# A minibinder against UPF0201 protein DRJ21_01740

The surface in question on UPF0201 protein DRJ21_01740, from the TACK group, is made of helical segments and the loops beside them. It mixes charged side chains, mostly basic, with hydrophobic ones. All structures and binding effects described here are computed predictions, with no laboratory measurement behind them.

Target sequence: MKMLKVIVEAEVKPTEDIEKVKKAILNVFEPSEIKIEDRMGRKFVIAVGVGANCLLKLHSLLRREQILDAARKMMKRWSMQDKVIFFLNKQAAFMGHLSFCLPERESPLGPIRFEISCKNSKEVIDWLAPPTSRGKPLFEREPPK

Starting binder, 63 residues: MTKREQIIALYEELDENGKDDIEWYIGHVKPGPDPLAQASDEELEKILAYAEEFVEAYRRAQQ

Backbone model:
């Protein structure tokens, strides 16, 4: 039986403070493990979580900020059968807010990238960002297992 | 009424966002061209069940 595996990554640009990049990730994600990796001379903060619990902060923020429609659209855009991929604005996350962005040309500092490995991407998307009508979710699913 | 006809009827009740969502689900179940024509009976049952649930929730939200 396989649980969700969530990898959250952000590059630390030469002009950035590693601790601020870590904070940006921690404002939107609840990892069990966080580390720094060098990749071809570029530094990355890598945060890992297992199971839906690591996404509960994100789940709450999506509703509090009333951005379910935008989130659903962006999550659907890069999803595959067994993966949900989306990108958040790093500066917004540092300030405690969610702002979905494109993977390129949106910010010179680069995005925070979420990759959720799962059995069924549709179940994950329906849980995190259900469809809405007049700003209200049409349904609320249980967390995927 | 066939499953295909039922799916189309439910789809037509929805606004553009709902229509886009149903189309996305159909493509998820049956990738490729003309998915409703190509789908097996089992696949059509999955699509119809989803469409019924979606439209039911949509109707309730309109009250």

Each trial makes a mutation in the parent, the best design up to that point, and is compared with it. Mutations are always in the binder. The starting design has no reliably predicted position on the target.

## Helix 2 and the end of helix 3

Trial 1. The D21N variant, modelled with the target, appears to be a weaker binder. The mutation turns a carboxylate on helix 2 into a neutral amide of similar size. Losing negative charge could be costly against a basic surface, but neither design docks convincingly enough to show this.

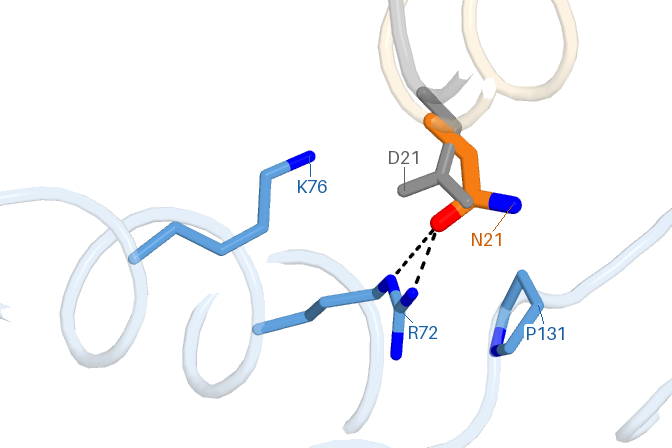
D21N near target R72, K76 and P131, with the old side chain in gray, the new one in orange and target residues in blue. These views use one predicted model apiece and draw its polar contacts as dashes; the text counts only contacts that most of the models share.

Trial 2. For A61F, predicted affinity goes down. A methyl group near the end of helix 3 becomes a bulky aromatic ring. The binder's placement remains uncertain, so no contact can be blamed.

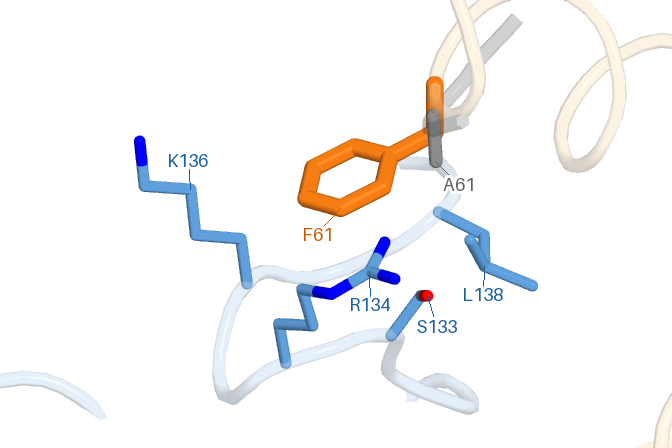
A61F with target S133, R134, K136 and L138.

Trial 3. The D21E form is predicted to grip the target about as tightly as the parent. Glutamate keeps the charge and adds a methylene, and the model still finds no dependable binding mode. The parent keeps D21.

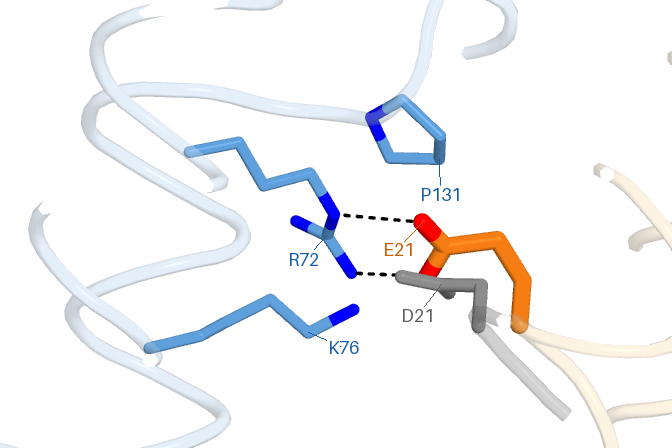
D21E with target R72, K76 and P131.

Trial 4. Once D21W is introduced, the design is computed to bind more weakly. Like asparagine, tryptophan removes the charge, and it also adds considerable bulk. With the docking unresolved, the two effects cannot be separated.

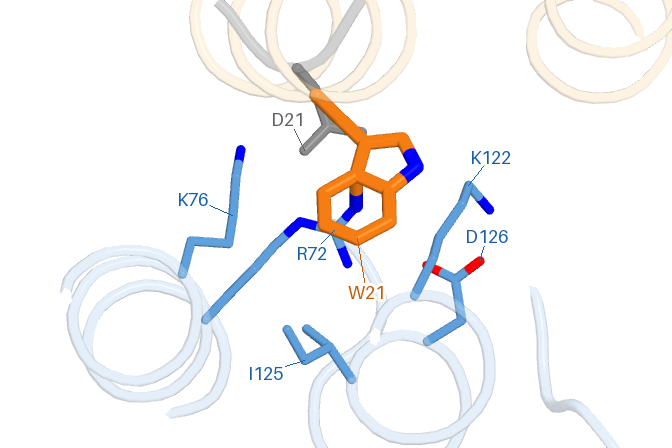
D21W with target R72, K76, K122, I125 and D126.

Trial 5. With D20K, the modelled complex seems more loosely bound. Reversing this charge on helix 2 might disfavor a target patch rich in lysine and arginine, though there are no trustworthy contacts to support the idea.

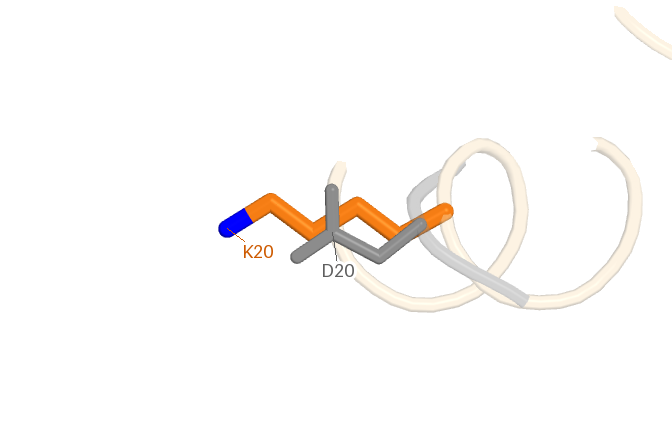
D20K, with no target residue close enough to be drawn.

Trial 6. The Q62E variant seems no different as a binder in the model. An amide at the end of helix 3 becomes an acid, and the binder's position stays undefined. The starting design remains the parent.

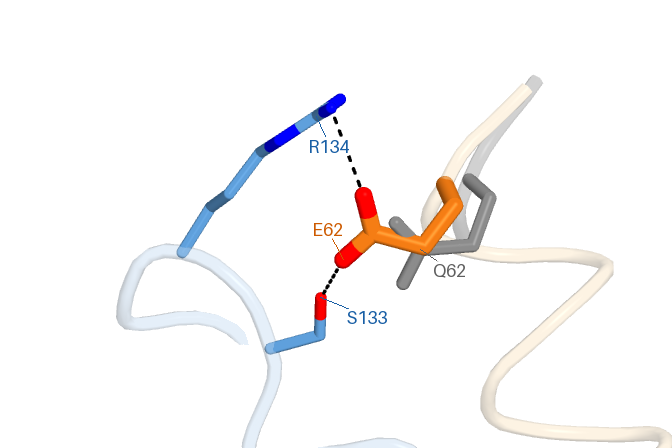
Q62E with target S133 and R134.

Trial 7. For H28L, predicted affinity rises sharply. The parent has no settled place on the target, whereas the variant docks with L28, on helix 2, against target loop residues M80 and Q81. Leucine probably suits the nonpolar side chain of M80 better than a polar imidazole does, helping to seat the helix. H28L is carried forward.

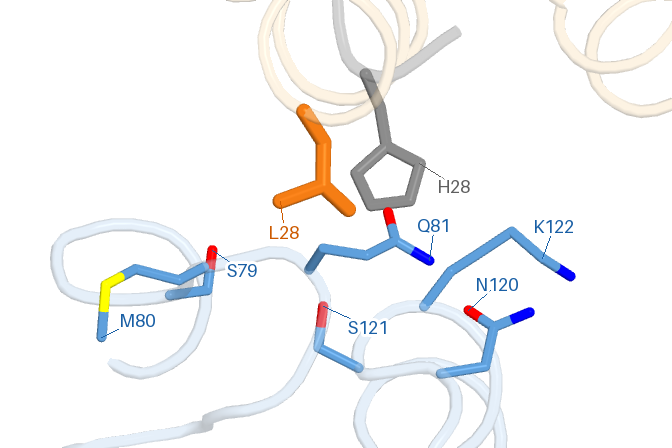
H28L with target S79, M80, Q81, N120, S121 and K122.

## Charged contacts and the helix 3 face

Trial 8. The E53M form is expected to hold the target about as tightly as its parent. On helix 3, E53 makes a salt bridge with target R141. Methionine gives this up and lies against target F139, while binder Y50 gains a hydrogen bond to target D126. The gains and the loss may roughly cancel, and the mutation is not kept.

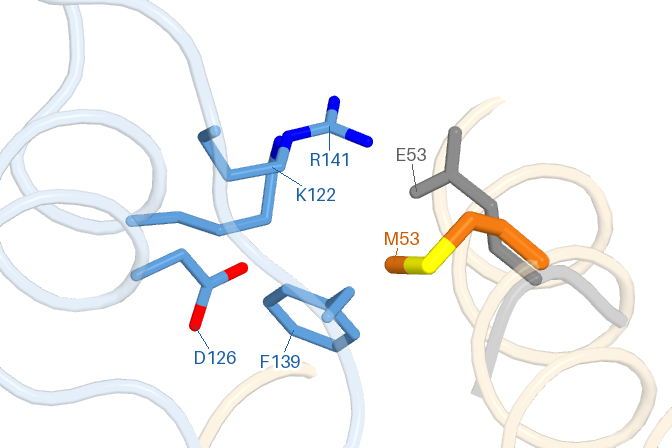
E53M with target K122, D126, F139 and R141.

Trial 9. Once D21E is introduced into the H28L parent, the design is predicted to be a much weaker binder. Both aspartate and glutamate form salt bridges with target R72 and K76, but the variant loses the hydrogen bond from binder Y50 to R72. The longer side chain may disturb the arrangement around that arginine. The same mutation was neutral in trial 3, perhaps because there was no defined interface to disturb.

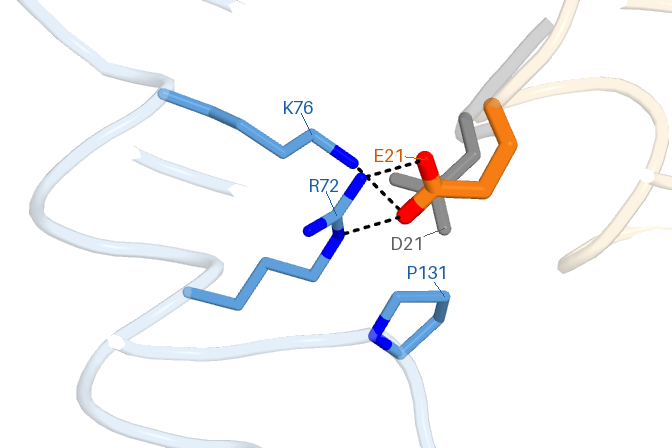
D21E in the H28L background, with target R72, K76 and P131.

Trial 10. With Y58W, the modelled complex seems more tightly bound. Tyrosine at this helix 3 position only grazes target L138, and so does tryptophan, so the contacts do not explain the gain. A broader aromatic ring is at least a reasonable neighbor for leucine. The parent becomes H28L/Y58W.

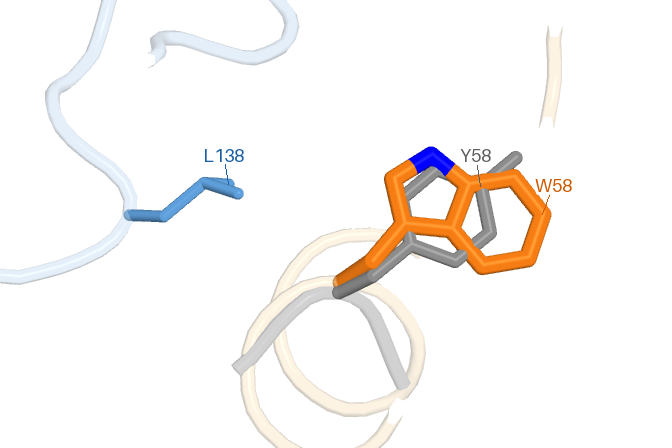
Y58W with target L138.

Trial 11. The E53M variant of this new parent appears to be a weaker binder in the model. Again the salt bridge to target R141 is traded for contact with F139. This time Y50 gains no hydrogen bond, and binder L28 loses its packing against target M80. The trade seems to depend on the rest of the design, and it helps in neither background.

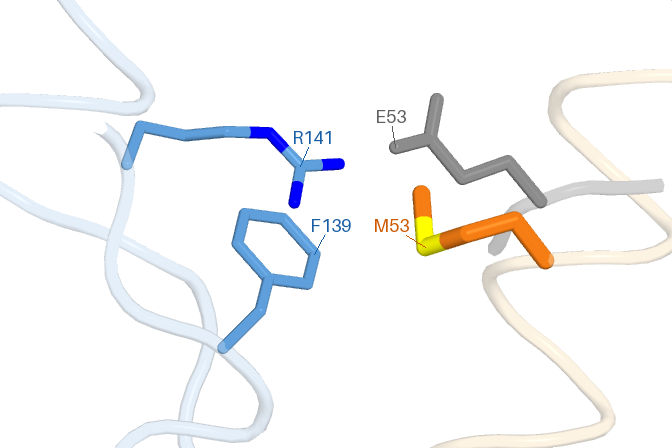
E53M in the H28L/Y58W background, with target F139 and R141.

Trial 12. For W58R, computed affinity drops. Arginine rests against target L138, which tryptophan only brushes, so closer contact alone is not enough. A flexible, positively charged side chain may be a poorer partner for this hydrophobic residue than an indole. W58 stays.

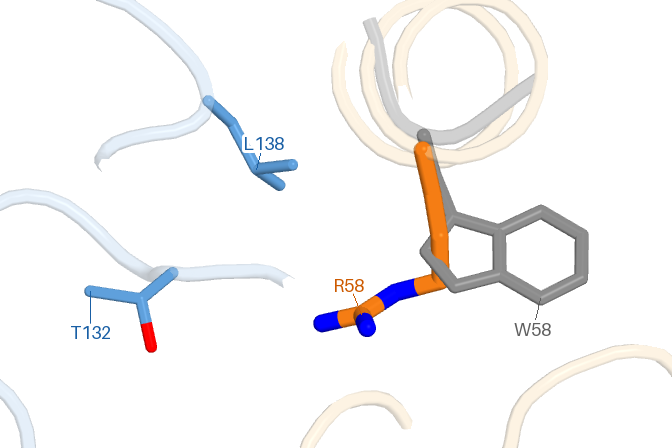
W58R with target T132 and L138.

## The helix 2 face

Trial 13. The L28F form is predicted to grip the target far less tightly. Leucine sits against target M80, while phenylalanine contacts Q81, N120 and K122 instead. Binder W24 also loses its hydrogen bond to target S79. The rigid ring probably fits poorly and displaces its surroundings. Together with the original histidine, this suggests that the position wants an aliphatic shape as well as hydrophobicity.

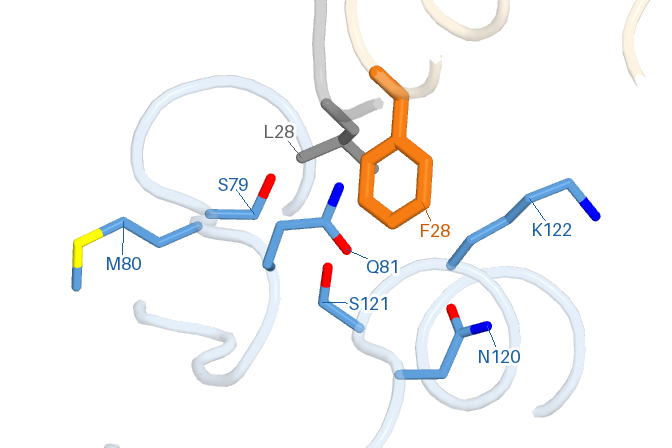
L28F with target S79, M80, Q81, N120, S121 and K122.

Trial 14. Once D20H is introduced, the design is expected to bind more weakly. D20 makes only marginal contact with target K76, and histidine forms a hydrogen bond to it. The new bond may be worth less than a negative charge near that lysine, which would also fit the result for D20K.

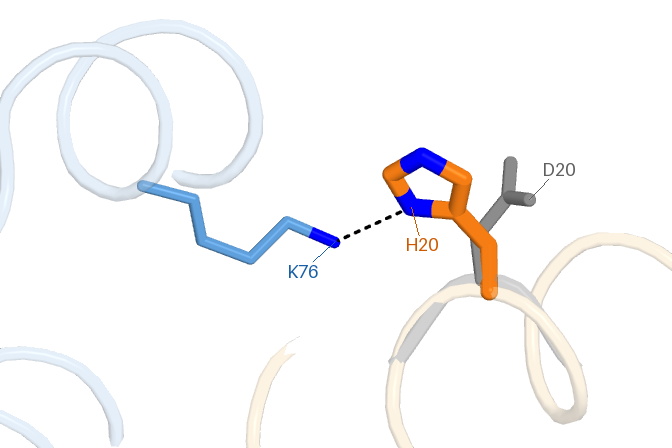
D20H with target K76.

Trial 15. With Y25W, the predicted complex seems looser. Both rings lie against target K122, whose long hydrocarbon stem offers a surface for aromatic packing. The larger indole finds no new partner, and the contacts leave the decline unexplained.

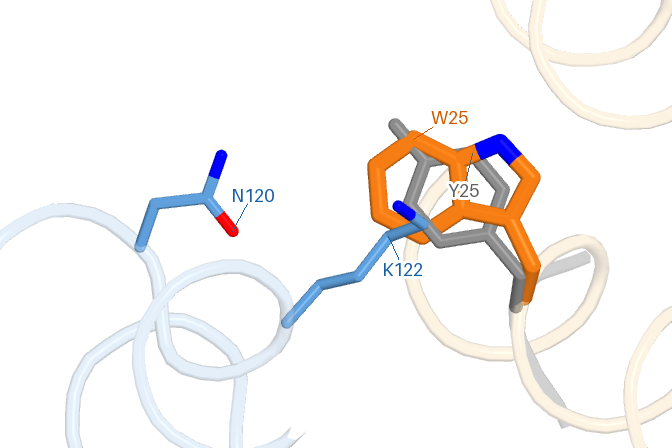
Y25W with target N120 and K122.

Trial 16. The W24D variant, as modelled, appears to be a far weaker binder. W24 packs against target K76, K122 and I125 and hydrogen-bonds to S79. With aspartate, the binder no longer has a reliable position. A short acid evidently cannot replace the broad indole, even between lysines, where the useful surface is probably their nonpolar stems.

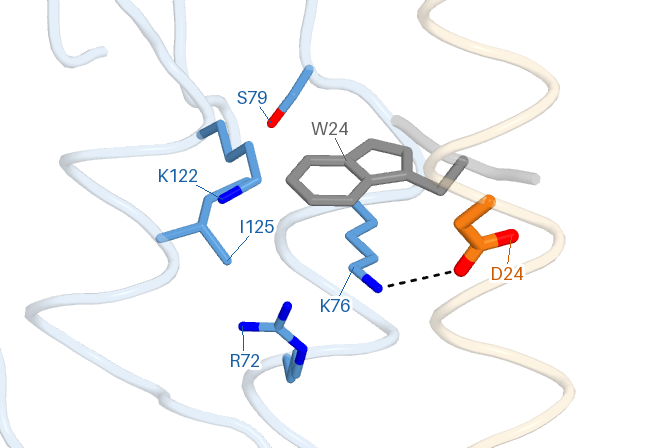
W24D with target R72, K76, S79, K122 and I125.

Trial 17. For D21R, predicted affinity falls steeply. The parent's aspartate forms salt bridges with target R72 and K76, and the variant no longer docks convincingly. Arginine would bring a long, positive side chain up to these positive residues, so repulsion and crowding are likely causes. Every replacement tried here either removes the negative charge or moves it, and none improves on aspartate.

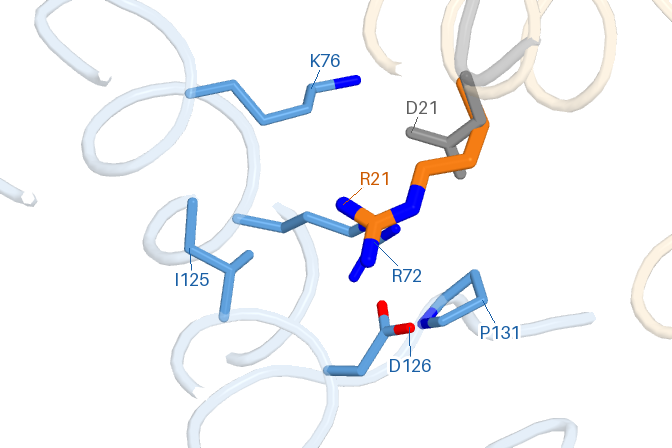
D21R, laid onto the parent's pose, with target R72, K76, I125, D126 and P131.

## The aromatic residues of helix 3

Trial 18. The F54Y form is computed to grip the target more tightly. Tyrosine keeps phenylalanine's packing against target P131 and L138, and binder W58, a turn further along the helix, now packs properly against L138. The added hydroxyl shows no hydrogen bond to the target, so the benefit may come from a small shift that seats the tryptophan. F54Y joins the parent.

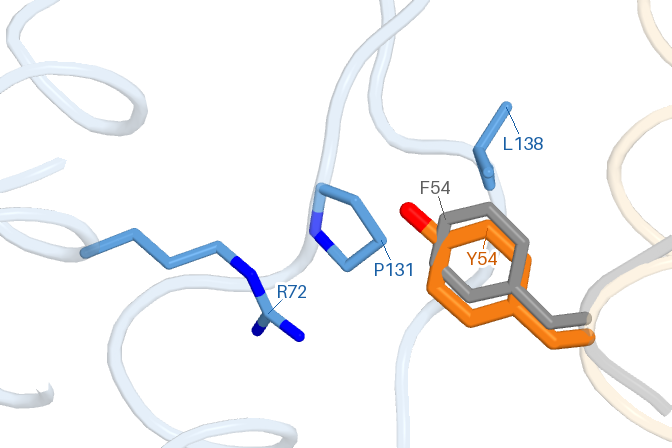
F54Y with target R72, P131 and L138.

Trial 19. Once Y50K is introduced, the design is predicted to become a weaker binder. Y50 hydrogen-bonds to target R72 and D126 and packs against K122, and lysine keeps only the packing. Binder D20 gains a salt bridge with target K76, but W58 loses its packing against L138. A tyrosine hydroxyl can both donate and accept hydrogen bonds, which probably suits a spot between an arginine and an aspartate better than a positive amine does. Y50 stays.

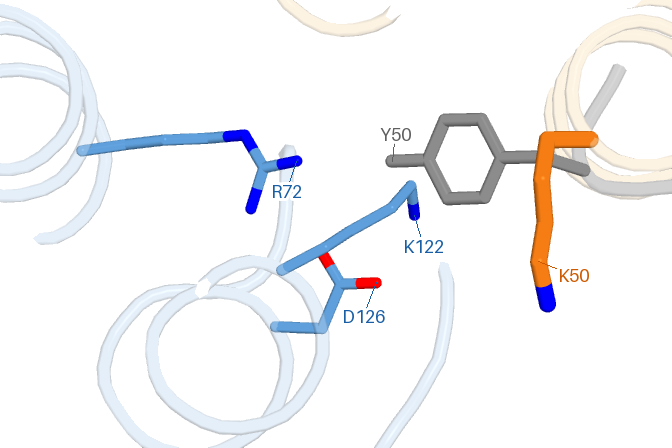
Y50K with target R72, K122 and D126.

## The complete interface

The best design is H28L/F54Y/Y58W. It is predicted to bind far better than the starting design, and its interface is modelled with confidence.

Final binder sequence: MTKREQIIALYEELDENGKDDIEWYIGLVKPGPDPLAQASDEELEKILAYAEEYVEAWRRAQQ

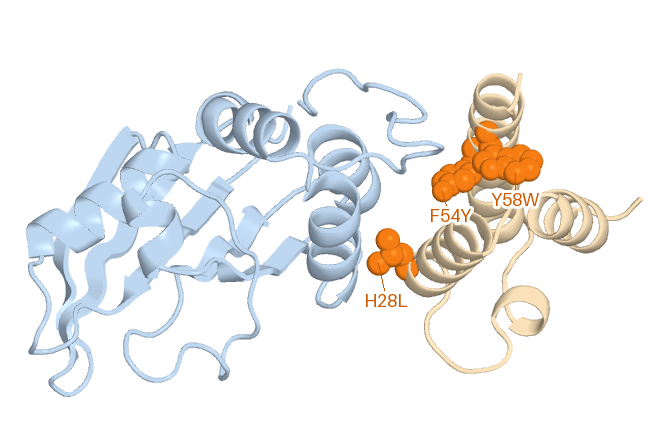
The final complex, with the target in pale blue, the binder in pale orange and the side chains that differ from the start as orange spheres.

## What the target wants from a binder

On helix 2, the predictions favor a short acid at position 21 to pair with target R72 and K76, and tryptophan at 24 to cover K76, K122 and I125 while bonding to S79. Position 28 calls for leucine against target M80, the change that brings the largest predicted gain. Tyrosine at 25, against target K122, and aspartate at 20, near K76, both do better than the replacements tried.

On helix 3, they favor tyrosine at 50 to link target R72 and D126, and glutamate at 53 to pair with R141. Tyrosine at 54 and tryptophan at 58 together cover the hydrophobic patch at target P131 and L138. Binder Q62 hydrogen-bonds to target S133, although its importance is untested in a well-defined complex.

The predictions argue against positive charge at binder positions 20, 21, 50 and 58, a longer acid at 21, a small acid at 24, a larger ring at 25 and an aromatic ring at 28. Fit appears to matter more than added contact, since several variants make a new interaction, lose an established one elsewhere and are predicted to bind less well.